Target, a bacterial histidine triad nucleotide-binding protein: MCDCIFCKIVKGDIPSPRLYEDENFIVIRDINPLCKVHDLIITKKHIKSVNEIEKEDEKVFASLFTVAKKIAALENMSESGYRVVVNSGKDSGQAVPHFHAHVLGGEDLKGKLQGM

Starting binder, a 123-residue nanobody: QVQLQESGGGLVQAGSSLRLACAATGSTSSIFYYGWYRQAPGKQRGMVAIIYSDGKIYYADSVKGRFTISRDNAKNTVYLQMNSLKPEDTATYYCHALEVDRVGLDSIYPEYWGQGTQVTVSS

Structure prediction before any mutation:
């Protein structure tokens, strides 16, 4: 049984608009964004972090960057650029133990997000 | 810290109305979400209605058109107006709140629950 916030969102127990969804991922906007575009690519399967990825999970992650590319196009950042970030573990600042990737952009990020 | 206190539950006849209130006290400025959930005996707790700080509202299909969630910012109180009550609405109703606090690129989401208020709808 999974009770982390992202599992609740994936199940629909906490409704959140989905920018994108397929068999492996949902994408939502971060409720507390750090820049103009701050989206989260969240695995439907509860995988706690990069370090918990198993061989049988590799199919889930095969399209991660293809999904990021689609989100960048939807957010009009294909030409301007964007950052894709995955944090793993405490020292990275991962605070939700459910794999997610940040897609950041919509403005110039150079010199912003220091220490992130 | 946030404390949530529900009130307004009771025993009513089918077809009646009730208004539940959830008073929030403490440091409420980082709450982005209030919700009402309910749990009948032997059932899992389920979402009834949610109001986000930006004003977006969501309802469970079983209550759409009958229940209305609203918020009074001056009183830090969230309401659930329940009209056309049915015996199937009988449950303990819980107030729920989520905060958001920044941790680098991530956030943490402290959650708070009230003690619950009983609503019983007799046929």
């Amino acid at each position: 049984m999974c009770d982390c916030i992202f599992c609740k969102i994936v199940k629909g127990d906490i409704p959140s608009p989905r920018l994108y969804e397929d068999e492996n991922f949902i994408v939502i906007r971060d409720i507390n964004p750090l820049c103009k575009v701050h989206d989260l690519i969240i695995t439907k399967k509860h995988i706690k972090s990069v370090n918990e990825i198993e061989k049988e999970d590799e199919k889930v992650f095969a399209s991660l960057f293809t999904v990021a590319k689609k989100i960048a196009a939807l957010e009009n950042m294909s030409e301007s650029g964007y950052r894709v970030v995955v944090n793993s573990g405490k020292d990275s600042g991962q605070a939700v133990p459910h794999f997610h990737a940040h897609v950041l952009g919509g403005e110039d990020l150079k010199g912003k997000l220091q220490g992130m | 810290q946030v404390q949530l206190q529900e009130s307004g539950g009771g025993l009513v006849q089918a077809g009646s109305s009730l208004r539940l209130a959830c008073a929030a006290t403490g440091s409420t400025s980082s709450i982005f979400y209030y919700g009402w959930y309910r749990q009948a005996p032997g059932k899992q707790r389920g979402m009834v209605a949610i109001i986000y700080s930006d004003g977006k509202i969501y309802y469970a299909d079983s209550v759409k058109g009958r229940f209305t969630i609203s918020r009074d910012n001056a009183k830090n109180t969230v309401y659930l107006q329940m009209n056309s009550l049915k015996p199937e609405d009988t449950a303990t109703y819980y107030c729920h709140a989520l905060e958001v606090d920044r941790v680098g690129l991530d956030s943490i989401y402290p959650e708070y629950w009230g003690q619950g208020t009983q609503v019983t709808v007799s046929s």

The site comprised a target helix bearing I5 and K8, loops around P15, I31 and A95, and strands carrying V85, H100 and H102. The nanobody, numbered sequentially rather than by an antibody scheme, met it with all three CDRs and part of its framework. All structures and effects on binding were computed, not measured. Each step mutated the baseline, the best binder so far.

## Step 1: Position 109

The first mutation was Y to F at position 109 in CDR3, where tyrosine rested against target I5 and V96. On this prediction, binding would be about the same, and tyrosine was kept. Phenylalanine preserved both contacts and reached target I31, suggesting that the hydroxyl was dispensable.

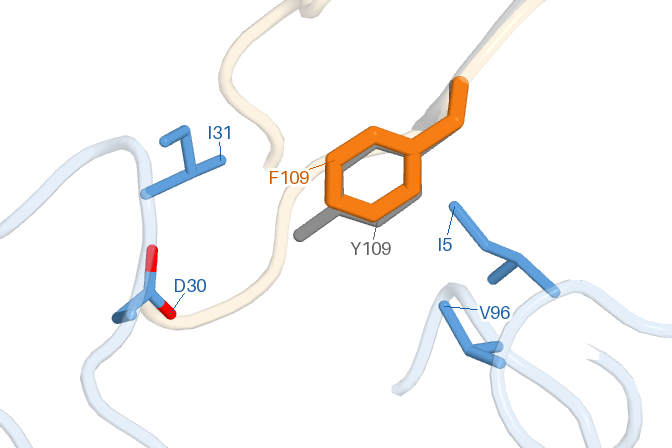
Y (gray) to F (orange) at position 109, with target I5, I31 and V96 in blue. Only one of the repeated predictions is pictured each time, with dashes for its possible hydrogen bonds; only those that persist from model to model count as bonds in the text.

## Step 2: Position 102

R to E at position 102 replaced a CDR3 arginine that touched target N32 and L34 and hydrogen-bonded to the N32 backbone. Swapped into the baseline, it severely impaired predicted binding. No reliable pose emerged, but the reversed charge may have been repelled by nearby target D30.

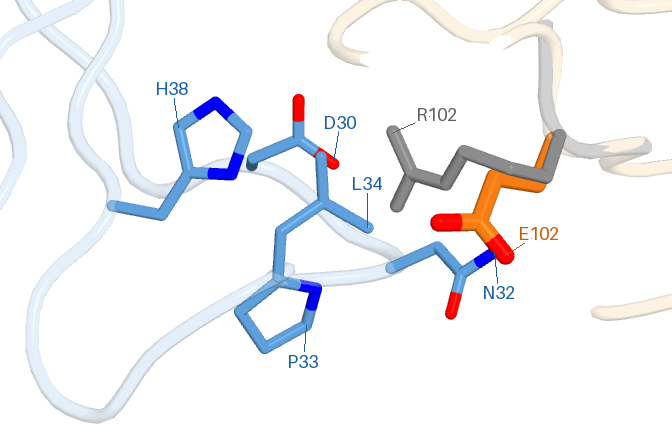
R to E at position 102, with target D30, N32 and L34.

## Step 3: Position 109

Y to Q at position 109 exchanged the ring lying on target I5 and V96 for an amide. The variant's predicted affinity decreased sharply. Its placement was uncertain, though glutamine probably suited this nonpolar patch poorly.

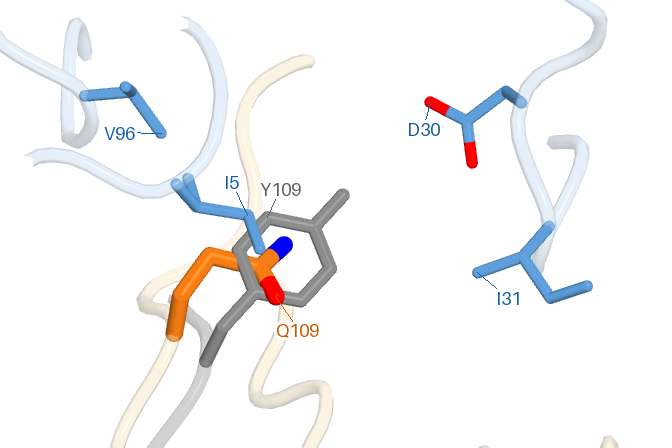
Y to Q at position 109, beside target I5, I31 and V96.

## Step 4: Positions 102 and 107

R to G at position 102 was combined with S to M at position 107, also in CDR3. The arginine had engaged target N32 and L34, while the serine grazed N32, A95 and V96. The computed effect on binding was a large reduction. No dependable complex was obtained, and neither mutation could be blamed individually.

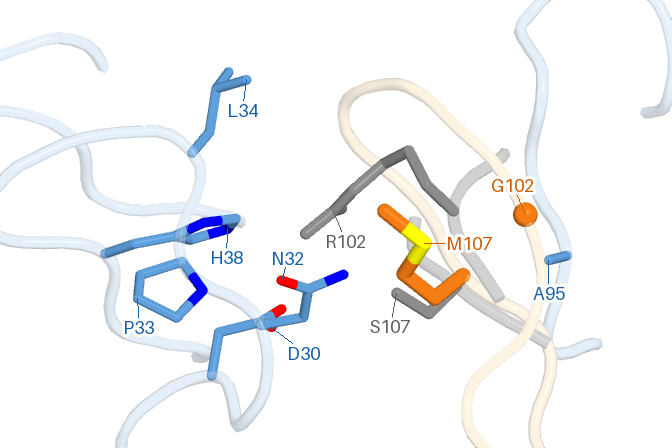
R to G at position 102 and S to M at position 107, with target N32, L34 and A95.

## Step 5: Positions 32 and 107

F to K at position 32, a CDR1 contact with target I31, accompanied S to N at position 107, where serine only brushed the target. Relative to the baseline, the pair was predicted to favor complex formation, and both were carried forward.

Binder K32 still touched I31, while N107 hydrogen-bonded to target D30. Binder R102 gained a salt bridge to that same aspartate, although some CDR3 packing was lost. Better pairing of the D30 carboxylate may explain the gain, but neither mutation was tested alone.

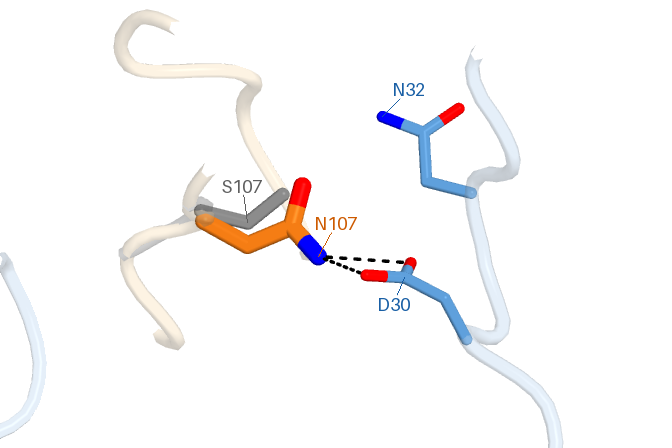
S to N at position 107, with target D30 and N32.

## Step 6: Positions 56 and 106

K to H at position 56 in CDR2 was paired with D to G at position 106 in CDR3. The lysine had skimmed target P17, and the aspartate had hydrogen-bonded to target H100 and the backbone of A95 and V96. On this prediction, the pair would make binding weaker. Binder H56 made no stable contact, G106 scarcely reached target H102, and the salt bridge to D30 disappeared. Losing the aspartate's hydrogen bonds was a plausible cause, though not an isolated one.

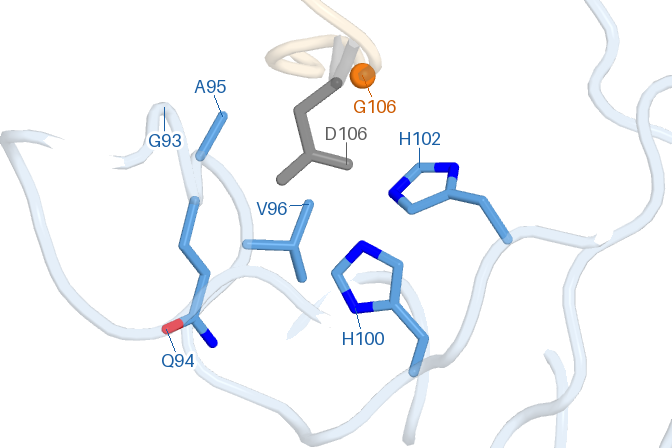
D to G at position 106, with target A95, V96, H100 and H102.

## Step 7: Position 106

D to M at position 106 removed the same partner of target A95, V96 and H100. Introduced into the baseline, it greatly impaired modelled binding. The pose was unresolved, but methionine presumably could not replace a compact carboxylate that accepted hydrogen bonds.

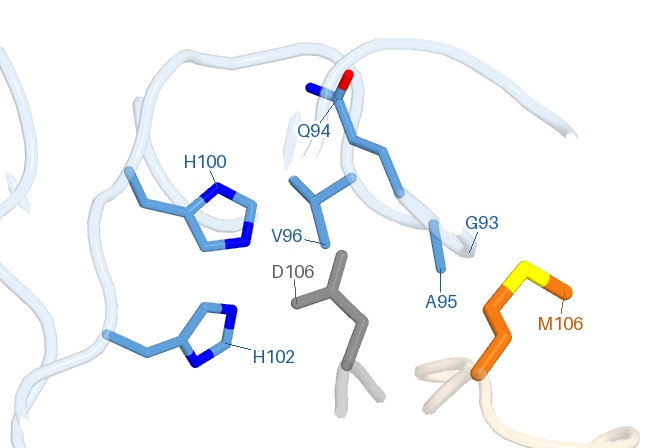
D to M at position 106, laid onto the earlier design's pose, with target A95, V96 and H100.

## Step 8: Positions 58 and 107

Y to A at position 58 removed a CDR2 ring from target P15 and P17, while N to Y at position 107 replaced a partner of target D30. The variant's expected affinity fell steeply. Without a trustworthy pose, lost proline packing could not be distinguished from crowding near D30.

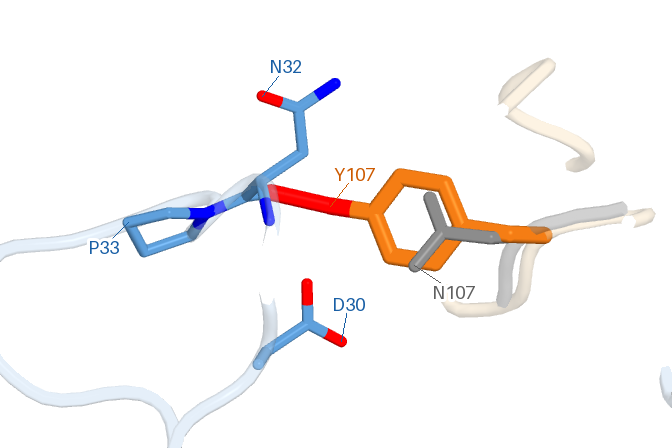
N to Y at position 107, near target D30, N32 and P33.

## Step 9: Position 50

I to V at position 50 shortened a CDR2 side chain lying against target P15. The predicted effect on binding was an improvement, and valine entered the baseline. It still touched P15, so the contacts did not explain the gain.

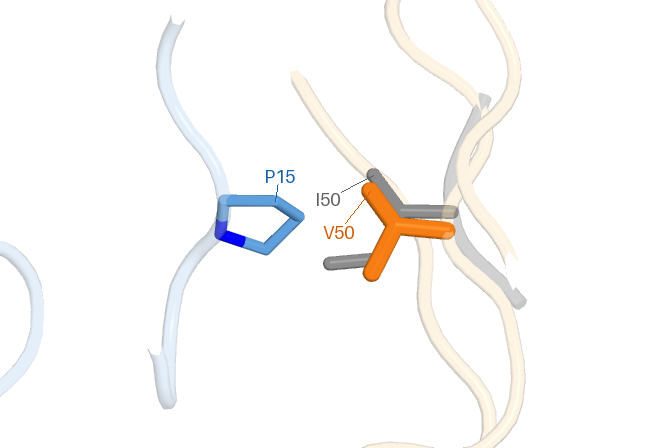
I to V at position 50, beside target P15.

## Step 10: Position 109

Y to D at position 109 replaced a ring that now covered target I5, F6 and V96. In the model, this seemed to strongly disfavor complex formation. Aspartate retained only the I5 contact, and placing a charge against nonpolar residues was probably costly.

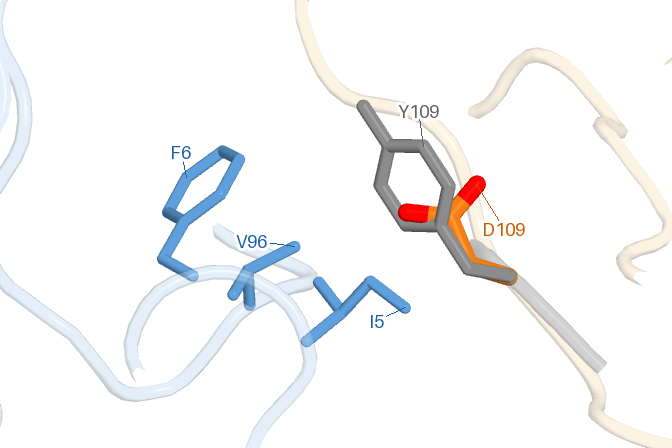
Y to D at position 109, with target I5, F6 and V96.

## Step 11: Position 52

Y to R at position 52 altered a CDR2 residue that touched target I31 and hydrogen-bonded to the P15 backbone. On this prediction, binding would be stronger, and the mutation was retained.

Arginine kept the I31 contact and bonded instead to target S16. Binder Y33, K56 and L98 gained packing against target I31, P17 and I14, respectively, while framework M47 left P15. Arginine's long aliphatic stem and polar tip may have suited this mixed surface.

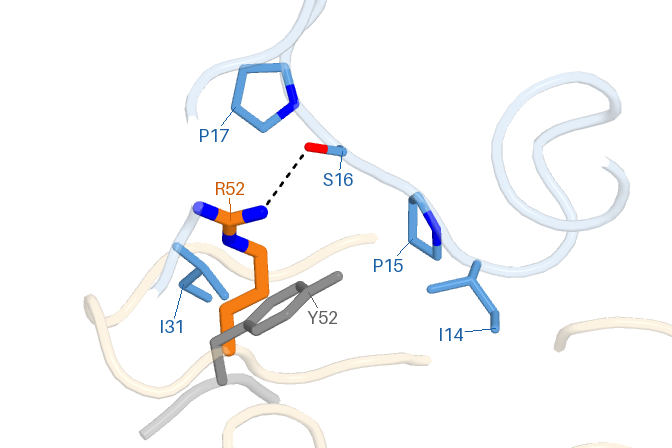
Y to R at position 52, with target P15, S16 and I31.

## Step 12: Position 50

V to E at position 50 put a carboxylate where valine met target P15. Swapped into the baseline, it markedly impaired predicted binding. Glutamate still reached P15, but framework Y37 lost its packing against target D13. The likely penalty was partial burial of a charge beside proline.

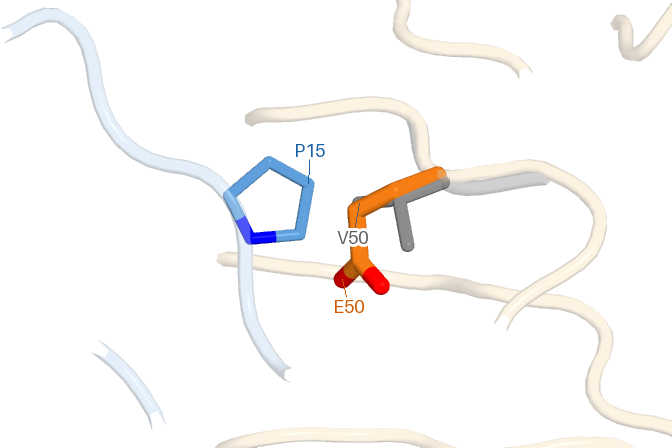
V to E at position 50, with target P15.

## Step 13: Position 107

N to R at position 107 replaced an amide now hydrogen-bonded to target D30 and N32. The variant's computed affinity decreased greatly. R107 formed a salt bridge with D30 and bonded to the N32 backbone, exactly the interactions that binder R102 lost. The new arginine thus appeared to displace an existing partner.

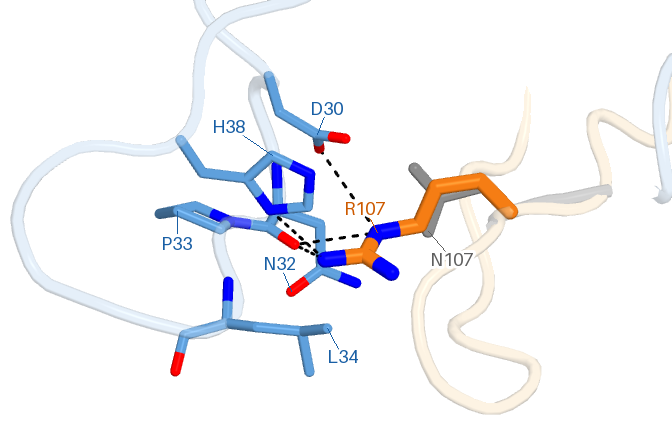
N to R at position 107, with target D30, N32 and L34.

## Step 14: Position 109

Y to I at position 109 substituted a branched aliphatic group for the ring on target I5, F6 and V96. Judged against the baseline, the predicted effect on binding was a reduction. Isoleucine touched only I5, and binder D106 lost a hydrogen bond to target H102. Hydrophobicity without the ring's reach was apparently insufficient.

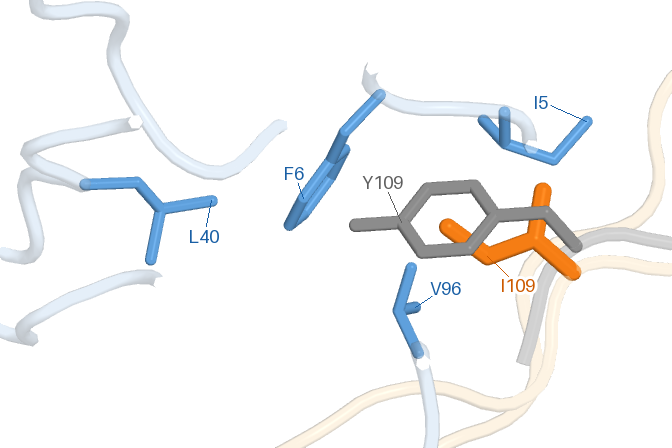
Y to I at position 109, with target I5, F6, L40 and V96.

## Step 15: Position 109

Y to R at position 109 placed a cation where tyrosine contacted target I5, F6 and V96. This was predicted to disfavor complex formation heavily. Arginine found no lasting contact, and binder D106 again lost its bond to target H102. The patch seemed to tolerate neither charge.

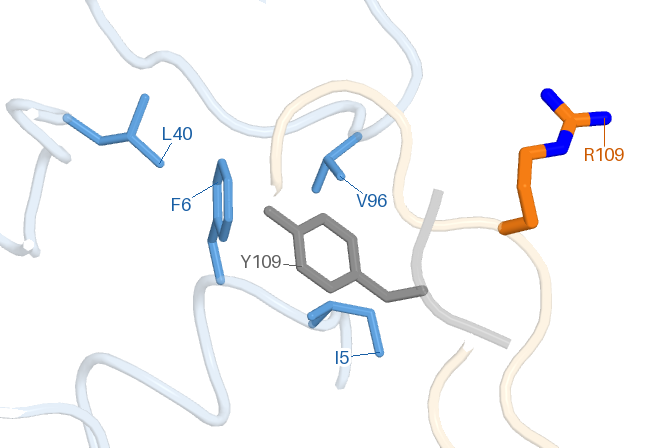
Y to R at position 109, near target I5, F6, L40 and V96.

## Step 16: Position 32

K to R at position 32 conserved the charge of the CDR1 residue lying on target I31. On this prediction, binding would be essentially unchanged, so lysine stayed. Arginine made the same contact, probably because either aliphatic stem could serve.

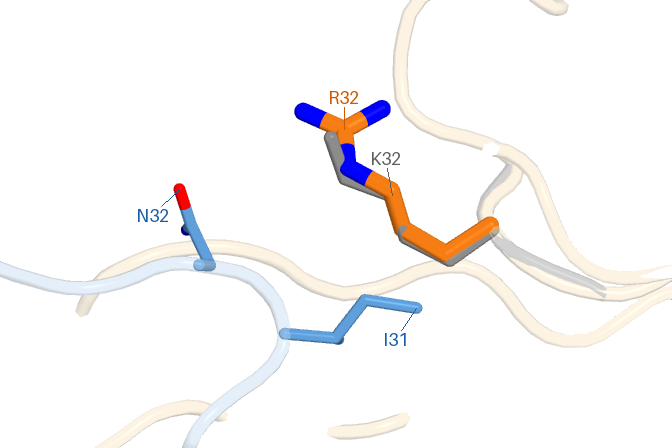
K to R at position 32, with target I31 and N32.

## Step 17: Positions 50 and 102

V to Y at position 50 enlarged the residue facing target P15, and R to E at position 102 replaced the arginine engaging target D30, N32 and L34. Together they severely impaired modelled binding. No credible pose resulted. The charge reversal had been damaging alone in step 2 and may have sufficed here, leaving the tyrosine's effect unknown.

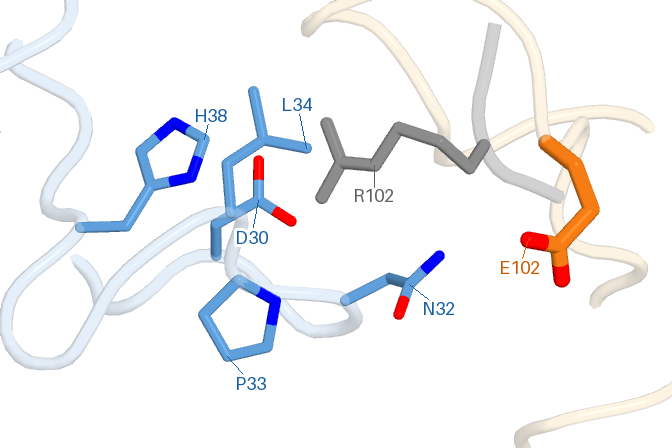
R to E at position 102, beside target D30, N32 and L34.

## The resulting design

The best design came from step 11 and was predicted to bind far better than the start. It carried F to K at position 32, I to V at position 50, Y to R at position 52 and S to N at position 107.

Final sequence: QVQLQESGGGLVQAGSSLRLACAATGSTSSIKYYGWYRQAPGKQRGMVAVIRSDGKIYYADSVKGRFTISRDNAKNTVYLQMNSLKPEDTATYYCHALEVDRVGLDNIYPEYWGQGTQVTVSS

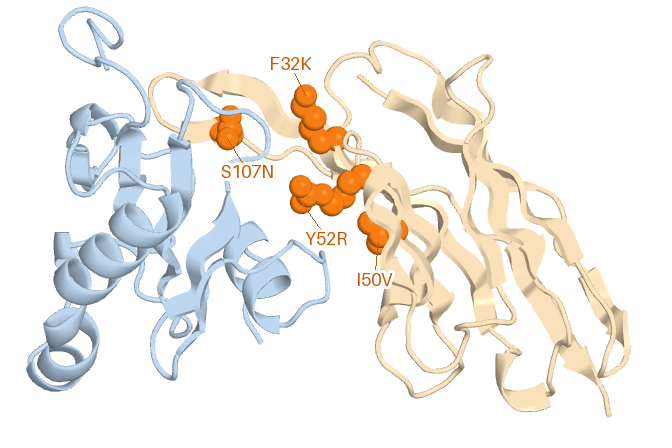
The whole final complex, with the target pale blue, the binder pale orange and side chains differing from the start as orange spheres.

The predictions favored a CDR3 matched to three target surfaces. The nonpolar patch of I5, F6 and V96 preferred an aromatic ring at binder position 109. Target A95, H100 and H102 were best served by aspartate at 106, and target D30 and N32 by arginine at 102 alongside asparagine at 107, although the asparagine's gain came jointly with lysine at 32.

Outside CDR3, the models favored valine at 50 against target P15 and arginine at 52 beside S16, and accepted lysine or arginine at 32. Binder Y37, L105 and E111 also contacted the target but were never varied. The changes to avoid, on these predictions, were loss of the ring at 109, an acidic residue at 50 or 102, removal of the carboxylate at 106, and a competing arginine at 107.